The target is an Rrf2 family transcriptional regulator from Cetobacterium.

Target sequence: MVYNISIEIKKTGGTMLISREVDYGIRIVLLLCEANRKMDAKEISEISGVSIRFTLKILGKLTSSDLVESFRGAKGGYVAAKKPEDISVYDIVEVLEGGIKVNGCFEDKTSCTTSKMALCGLRCKLEGVNLKIKEELEKITMDKLENCSGYDS

Starting minibinder sequence: GNEDAKKLKKLARQIKKVGKKIKASDDKDERKKLIKEARKLIDEFKALDRKNNFSYEEDEELDKLMEENEDVIMLVLSQ

Predicted structure:
Amino acid sequence: MVYNISIEIKKTGGTMLISREVDYGIRIVLLLCEANRKMDAKEISEISGVSIRFTLKILGKLTSSDLVESFRGAKGGYVAAKKPEDISVYDIVEVLEGGIKVNGCFEDKTSCTTSKMALCGLRCKLEGVNLKIKEELEKITMDKLENCSGYDS
Amino acid sequence: GNEDAKKLKKLARQIKKVGKKIKASDDKDERKKLIKEARKLIDEFKALDRKNNFSYEEDEELDKLMEENEDVIMLVLSQ
């Protein structure tokens, strides 16, 4: 069991729950689900607005984790490997970042510089937050994102 | 790190060079050999780039090089 949240401190002091890589990954997977056909990397890059380099990198990770299927040849490309209702935002977070992690202390006690057990109580509370975030991201599936779209093409 | 970024740029420049040779070649057998070479370089690039931390190691020069390589990448992938 791995709970990872990559938190980047922004100028406004907010927390970042969705990294740029996960954002790009969600765009690509949603596009493949909506297209319901093979798409090559160039078309995916153009429509998603993700560079060809990052498109190839993300597609490689998604393919290795069986979220996306790849096909070789002139009529090759990529398709979603599962139904939209079977792919959650958390599945994408897990594949691309290894899950959600609030703090380094949760995974590496050598990063924790305090000898006081009071910070261990904080860790317990923050693990509860991690689980809640995971549960909510698991509820957000690709078919639900399709239904929230503002575009009627 | 820094060593990986340098290696990725070297690979990207090698892919570009092979792509130019493919574009200039009129010989079918030479083109097949060049396409195989490009595939090997592209696969090596993808393997190395995949290991790097995506979110924190952006490189504008590398991204531009790979955009310039789009045509040869798509040619290789279509094989």

All structures and outcomes here were predicted by computation and judged at the binding interface, not measured.

The first mutant, p.Asp63Tyr, scored far below the starting sequence. Asp63, on binder helix 3, had formed a salt bridge with target Arg53, and with tyrosine there the binder could not be placed reliably. Losing the charge, adding a bulky ring, or both may have been responsible.

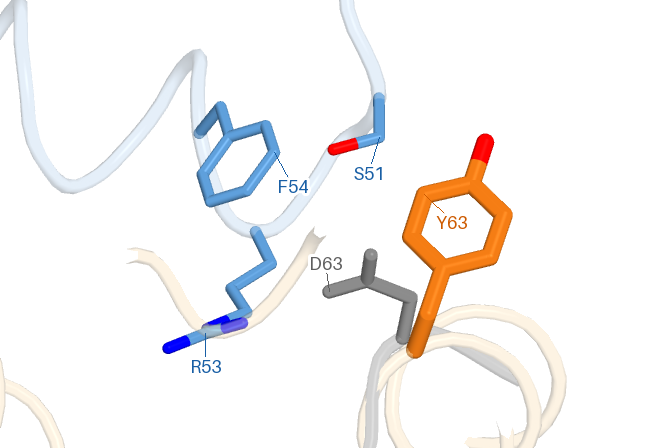
The p.Asp63Tyr mutant laid onto the earlier pose, with the old side chain gray, the new one orange, and target Ser51, Arg53 and Phe54 blue. Dashes in these pictures mark polar contacts in a single prediction; only those that persist from model to model count as bonds in the text.

Also on helix 3, p.Glu70Asp scored far below the starting sequence. Glu70 had rested against target Lys42, near the like-charged Glu46, whereas the mutant gave no dependable complex. Aspartate keeps the charge on a shorter chain, so it may have lost the packing while keeping the repulsion.

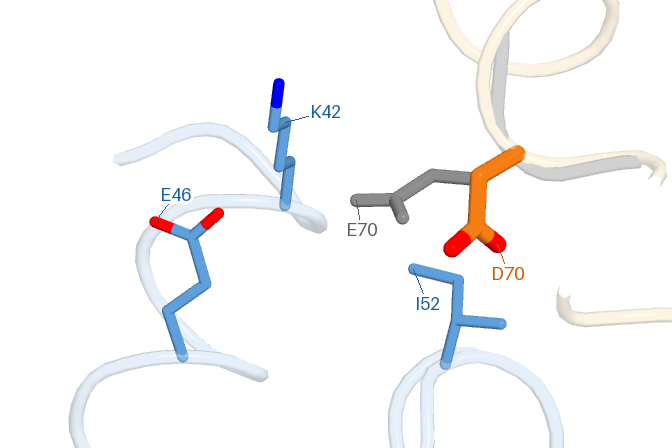
The p.Glu70Asp mutant overlaid on the earlier pose, beside target Lys42, Glu46 and Ile52.

With p.Ser78Lys, at the end of helix 3, the binder scored above the starting sequence. Serine had offered only a hydrogen bond between its backbone and that of target Ala74. Lysine kept this, added a hydrogen bond to the same backbone, and lay against Ala74 and Asp40, forming a salt bridge with the latter. Its reach and positive charge probably suited these target loops. This mutant became the parent sequence.

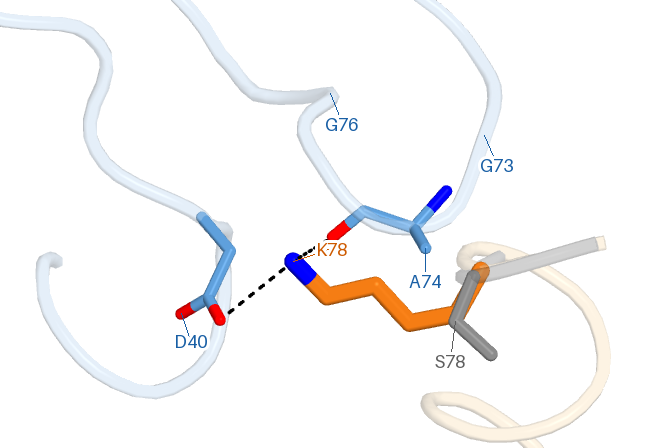
The p.Ser78Lys replacement with target Asp40, Gly73, Ala74 and Gly76.

At the same position, p.Lys78Leu scored far below the parent sequence, and its placement was uncertain. Leucine can pack, but its side chain cannot reproduce lysine's salt bridge to target Asp40 or hydrogen bond to Ala74.

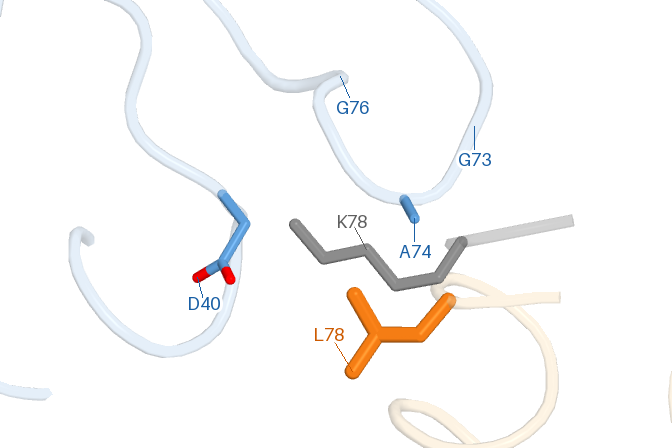
Target Asp40, Gly73, Ala74 and Gly76 around p.Lys78Leu.

In the binder loop between helices 2 and 3, p.Phe54Ile scored about level with the parent sequence and was not kept. Binder Phe54 had no consistent target contact in this parent, and isoleucine only grazed target Arg53 and Lys57. Salt bridges appeared from binder Asp49 to target Lys57 and from binder Glu57 to target Arg20, while binder Glu58 lost its bridge to Arg20, all with little net effect.

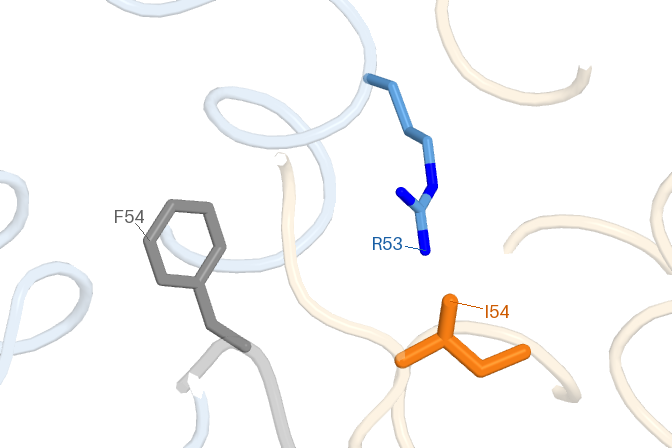
The p.Phe54Ile replacement near target Arg53, with the old binder laid onto the new pose.

The helix 3 replacement p.Glu58Ser made no real difference, so the parent sequence stayed. Serine gave up the salt bridge to target Arg20 and found no lasting partner, which suggests that this charge pair contributed little.

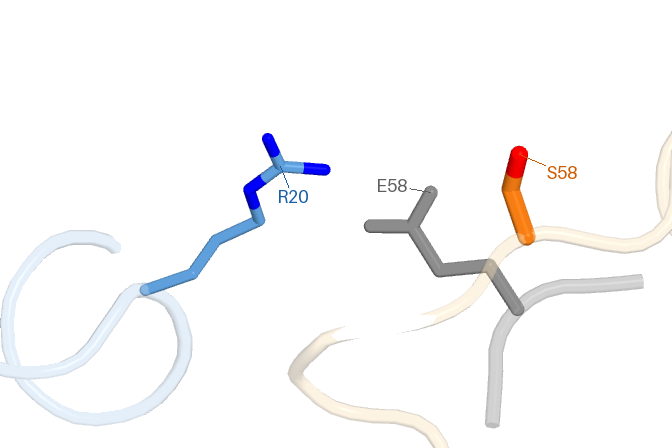
The p.Glu58Ser replacement beside target Arg20.

Next, p.Lys78Gly scored far below the parent sequence and yielded no trustworthy arrangement on the target. Glycine removes the side chain that had reached target Asp40 and Ala74, and it may also have frayed the end of the helix.

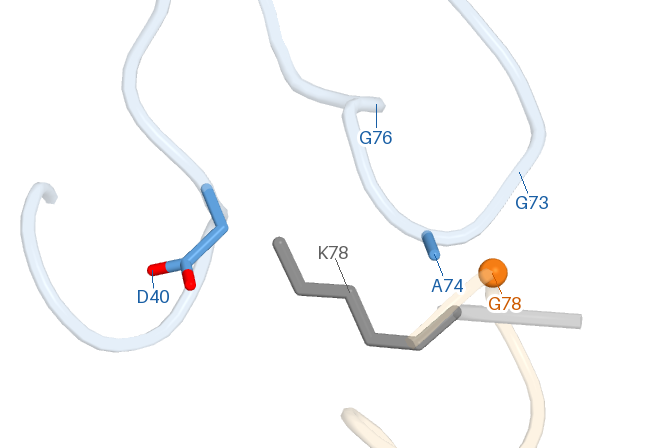
The p.Lys78Gly replacement with target Asp40, Gly73, Ala74 and Gly76.

The p.Met74Tyr mutant scored far below the parent sequence. Met74, on helix 3, had lain against target Asp40 and Lys42, but with tyrosine the binding mode was unresolved. A rigid ring perhaps could not fit where the flexible methionine had.

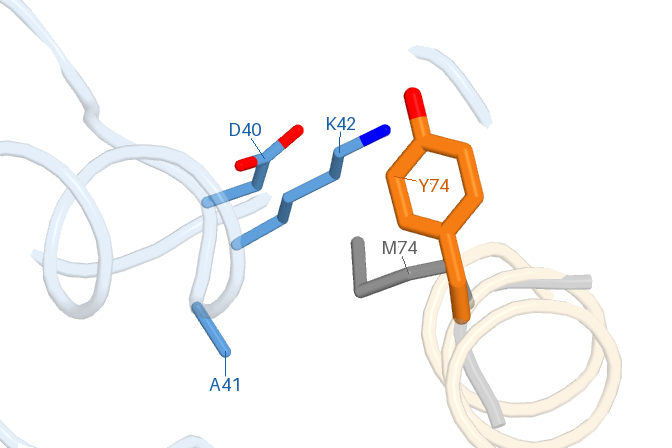
The p.Met74Tyr mutant superimposed on the earlier pose, with target Asp40, Ala41 and Lys42.

One helical turn away, p.Glu70Met scored far above the parent sequence. Methionine preserved the contact with target Lys42, reached target Ile52, and removed the negative charge near target Glu46. Relief of repulsion and new hydrophobic packing probably both helped. The parent sequence now carried Met70 and Lys78.

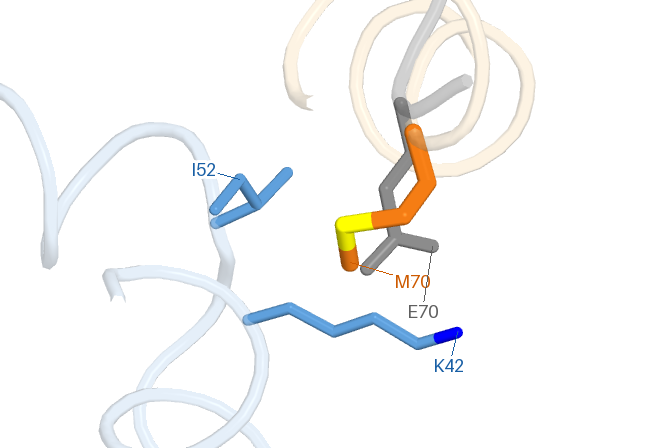
Target Lys42 and Ile52 beside p.Glu70Met.

On helix 2, p.Asp49Glu scored far below the new parent sequence. Asp49 had both leaned on target Arg53 and paired with its charge, while making a backbone hydrogen bond to target Lys57. Glutamate kept the salt bridge and touched Lys57, but lost the Arg53 packing and the hydrogen bond. Binder Arg50 also left target Lys61, while binder Glu58 met target Arg20. The extra methylene seems to have disturbed the local fit despite the unchanged charge.

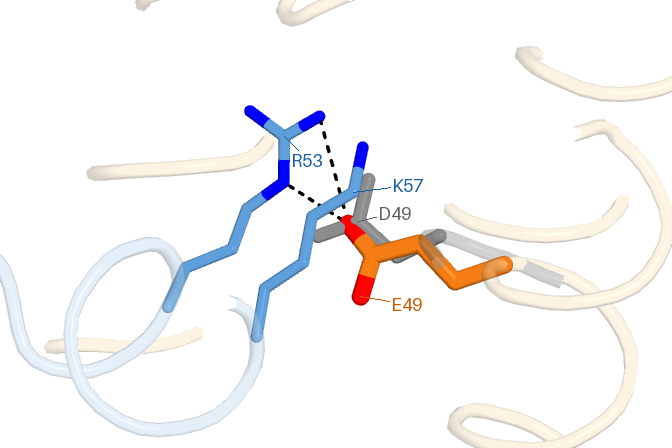
The p.Asp49Glu replacement with target Arg53 and Lys57.

Introducing p.Leu62Phe into helix 3 put the binder far below the parent sequence. Phenylalanine touched target Arg53 as leucine had, but binder Phe45 and Asp49 lost their packing against that arginine, and binder Arg50 lost target Lys61. New contacts from binder Asp49 to target Lys57 and binder Glu58 to target Arg20 did not compensate. The larger ring probably crowded its neighbors around Arg53.

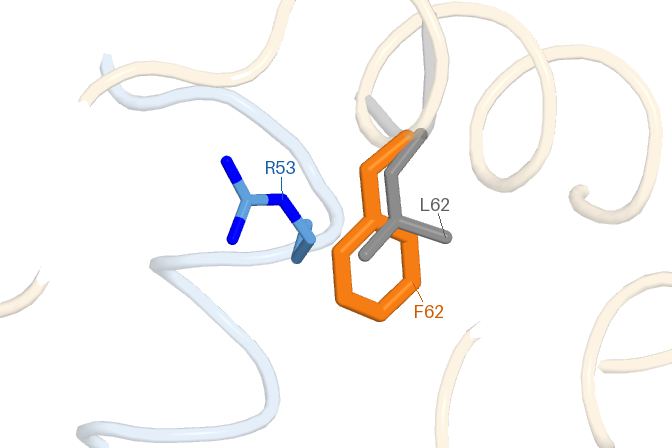
The p.Leu62Phe replacement next to target Arg53.

The p.Met70Phe mutant scored far below the parent sequence and could not be positioned with any certainty. Methionine had fitted against target Lys42 and Ile52, so this site apparently needed a slender, flexible shape as well as hydrophobicity.

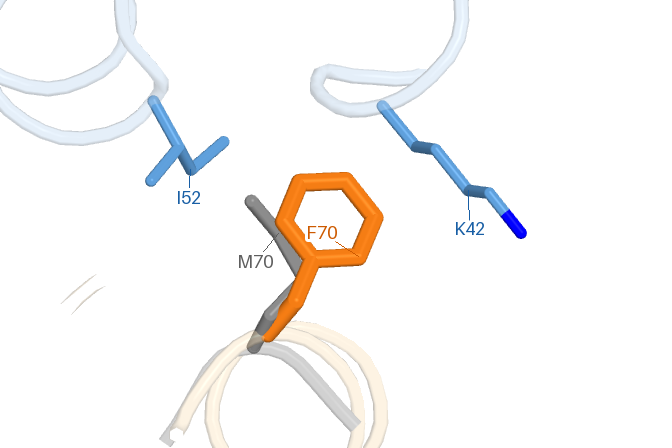
The p.Met70Phe replacement with target Lys42 and Ile52.

Back in the binder loop, p.Phe54Leu scored above the parent sequence and was carried forward. In this parent, binder Phe54 had contacted target Arg20, Glu21, Tyr24, Phe54 and Lys57, whereas leucine merely brushed Arg53. However, binder Asp59 gained salt bridges to target Arg20 and Arg53 and a backbone hydrogen bond to Arg53. The benefit may therefore have been indirect, with helix 3 settling differently. Isoleucine had been neutral here, but in a different parent, so the two cannot be compared cleanly.

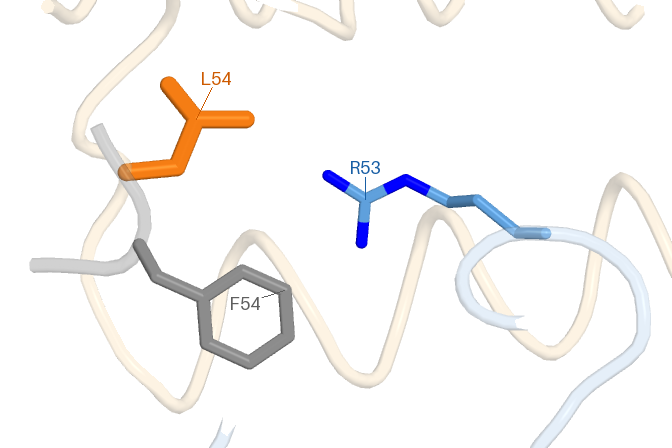
The p.Phe54Leu replacement near target Arg53, with the old binder overlaid on the new pose.

With p.Met74Glu, the binder scored below the updated parent sequence. Glutamate stayed against target Lys42 and formed a salt bridge with it, but methionine's packing against target Asp40 gave way to two neighboring negative charges. That cost probably outweighed the new bridge.

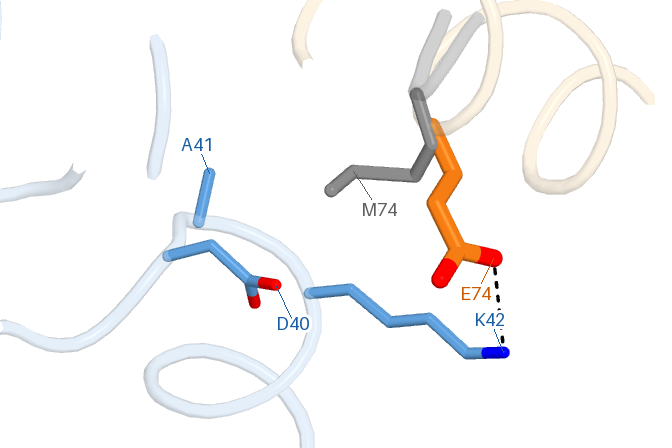
Target Asp40, Ala41 and Lys42 around p.Met74Glu.

Early in helix 3, p.Asp59Glu scored about the same as the parent sequence and was not retained. Aspartate had bridged target Arg20 and Arg53, made a backbone hydrogen bond to Arg53, and sat against Arg53 and target Phe54. Glutamate kept only the Arg53 salt bridge, and binder Asp63 lost touch with target Phe54. The contacts do not explain why these losses cost so little.

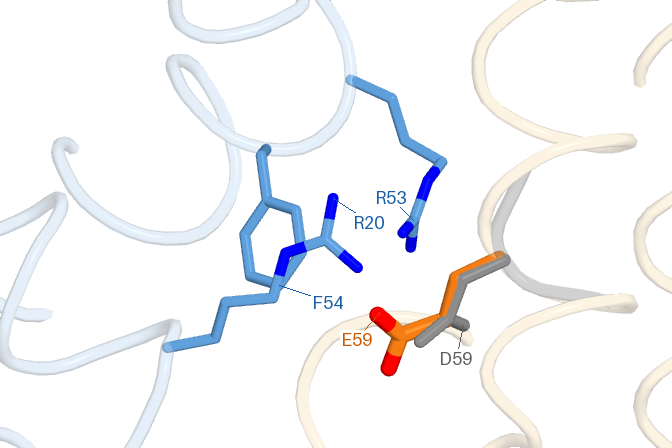
The p.Asp59Glu replacement with target Arg20, Arg53 and Phe54.

The p.Asp59Gln mutant also scored on a par with the parent sequence, which remained in place. Glutamine rested against target Arg53 without either salt bridge, and binder Asp63 again lost target Phe54. Charge at position 59 thus looked dispensable, a reason for caution in crediting those bridges for the effect of Leu54.

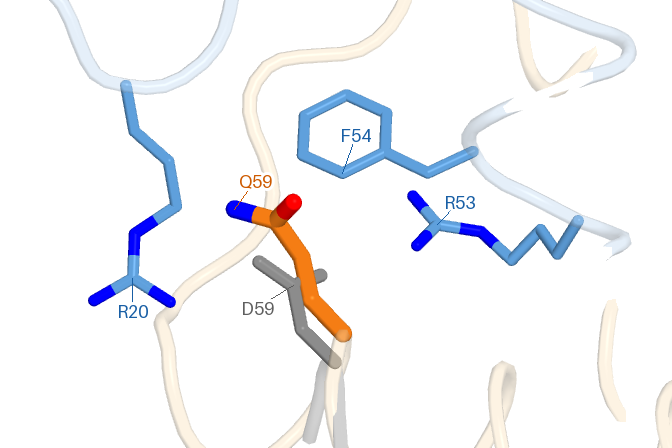
Target Arg20, Arg53 and Phe54 around p.Asp59Gln.

At the binder's C terminus, p.Gln79His scored level with the parent sequence and was left out. Glutamine had only skimmed target Gly73 and histidine made no persistent contact, consistent with a position at the fringe of the interface.

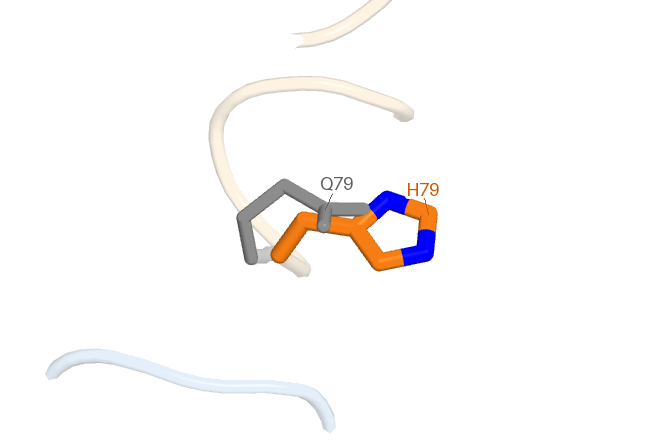
The p.Gln79His replacement, with no target residue close enough to draw.

The p.Asp59Trp mutant scored below the parent sequence. Tryptophan lay against target Arg20 and Phe54 but made no salt bridges, and binder Asp63 lost its contact with target Phe54. The tolerated glutamine had shared those losses, so the likelier causes were tryptophan's bulk or its lack of any contact with target Arg53.

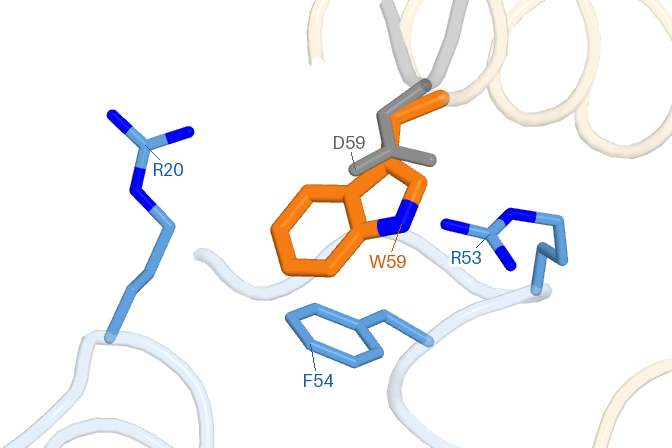
The p.Asp59Trp replacement beside target Arg20, Arg53 and Phe54.

On helix 2, p.Asp49Ala scored far below the parent sequence. Aspartate's contacts with target Arg53 and Lys57 disappeared, and the binder sat in a different orientation, with alanine against target Glu46. Together with the glutamate result, this suggests that Asp49 helped position the binder through both its charge and its length.

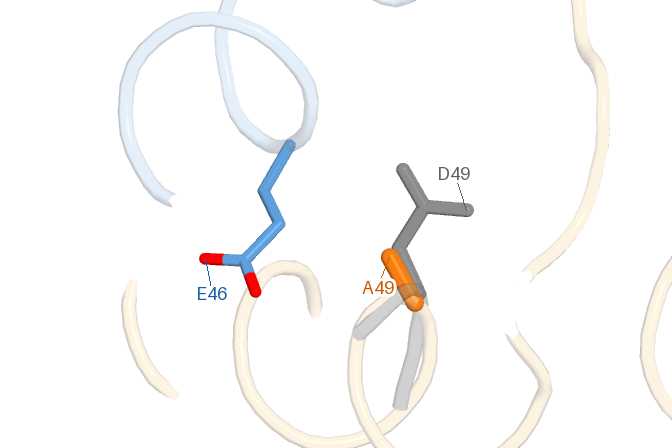
The p.Asp49Ala replacement near target Glu46, with the old binder laid onto the new pose.

The best design in the series combined p.Phe54Leu, p.Glu70Met and p.Ser78Lys. It scored far above the starting sequence, and its interface was predicted with confidence.

Best sequence: GNEDAKKLKKLARQIKKVGKKIKASDDKDERKKLIKEARKLIDEFKALDRKNNLSYEEDEELDKLMEENMDVIMLVLKQ

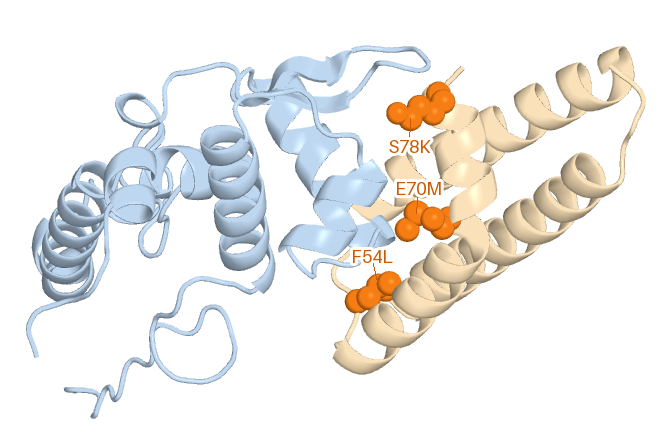
The whole final complex, with the target pale blue, the binder pale orange, and side chains that differ from the start as orange spheres.

Overall, the predictions favored a binder that surrounded target Arg53. Binder Asp49, Asp59 and Asp63 paired with its charge, while Phe45, Leu62 and Met66 packed around it. Aspartate was preferred at 49 and 63 and leucine at 62, whereas 59 also accepted glutamate or glutamine. Farther along helix 3, the models favored flexible, uncharged methionines at 70 and 74, against target Lys42, Ile52 and Asp40, and a lysine at 78 to reach target Asp40 and Ala74. Binder Glu67 and Ile73 also contacted target Ile52, though neither was varied. Leucine was favored over phenylalanine at binder position 54, and positions 58 and 79 tolerated the replacements tried.

The predictions argued against aromatic rings at binder positions 59, 62, 63, 70 and 74, against acidic side chains at 70 and 74 near the target's Glu46 and Asp40, against lengthening or truncating Asp49, and against giving up the long, positively charged side chain at 78.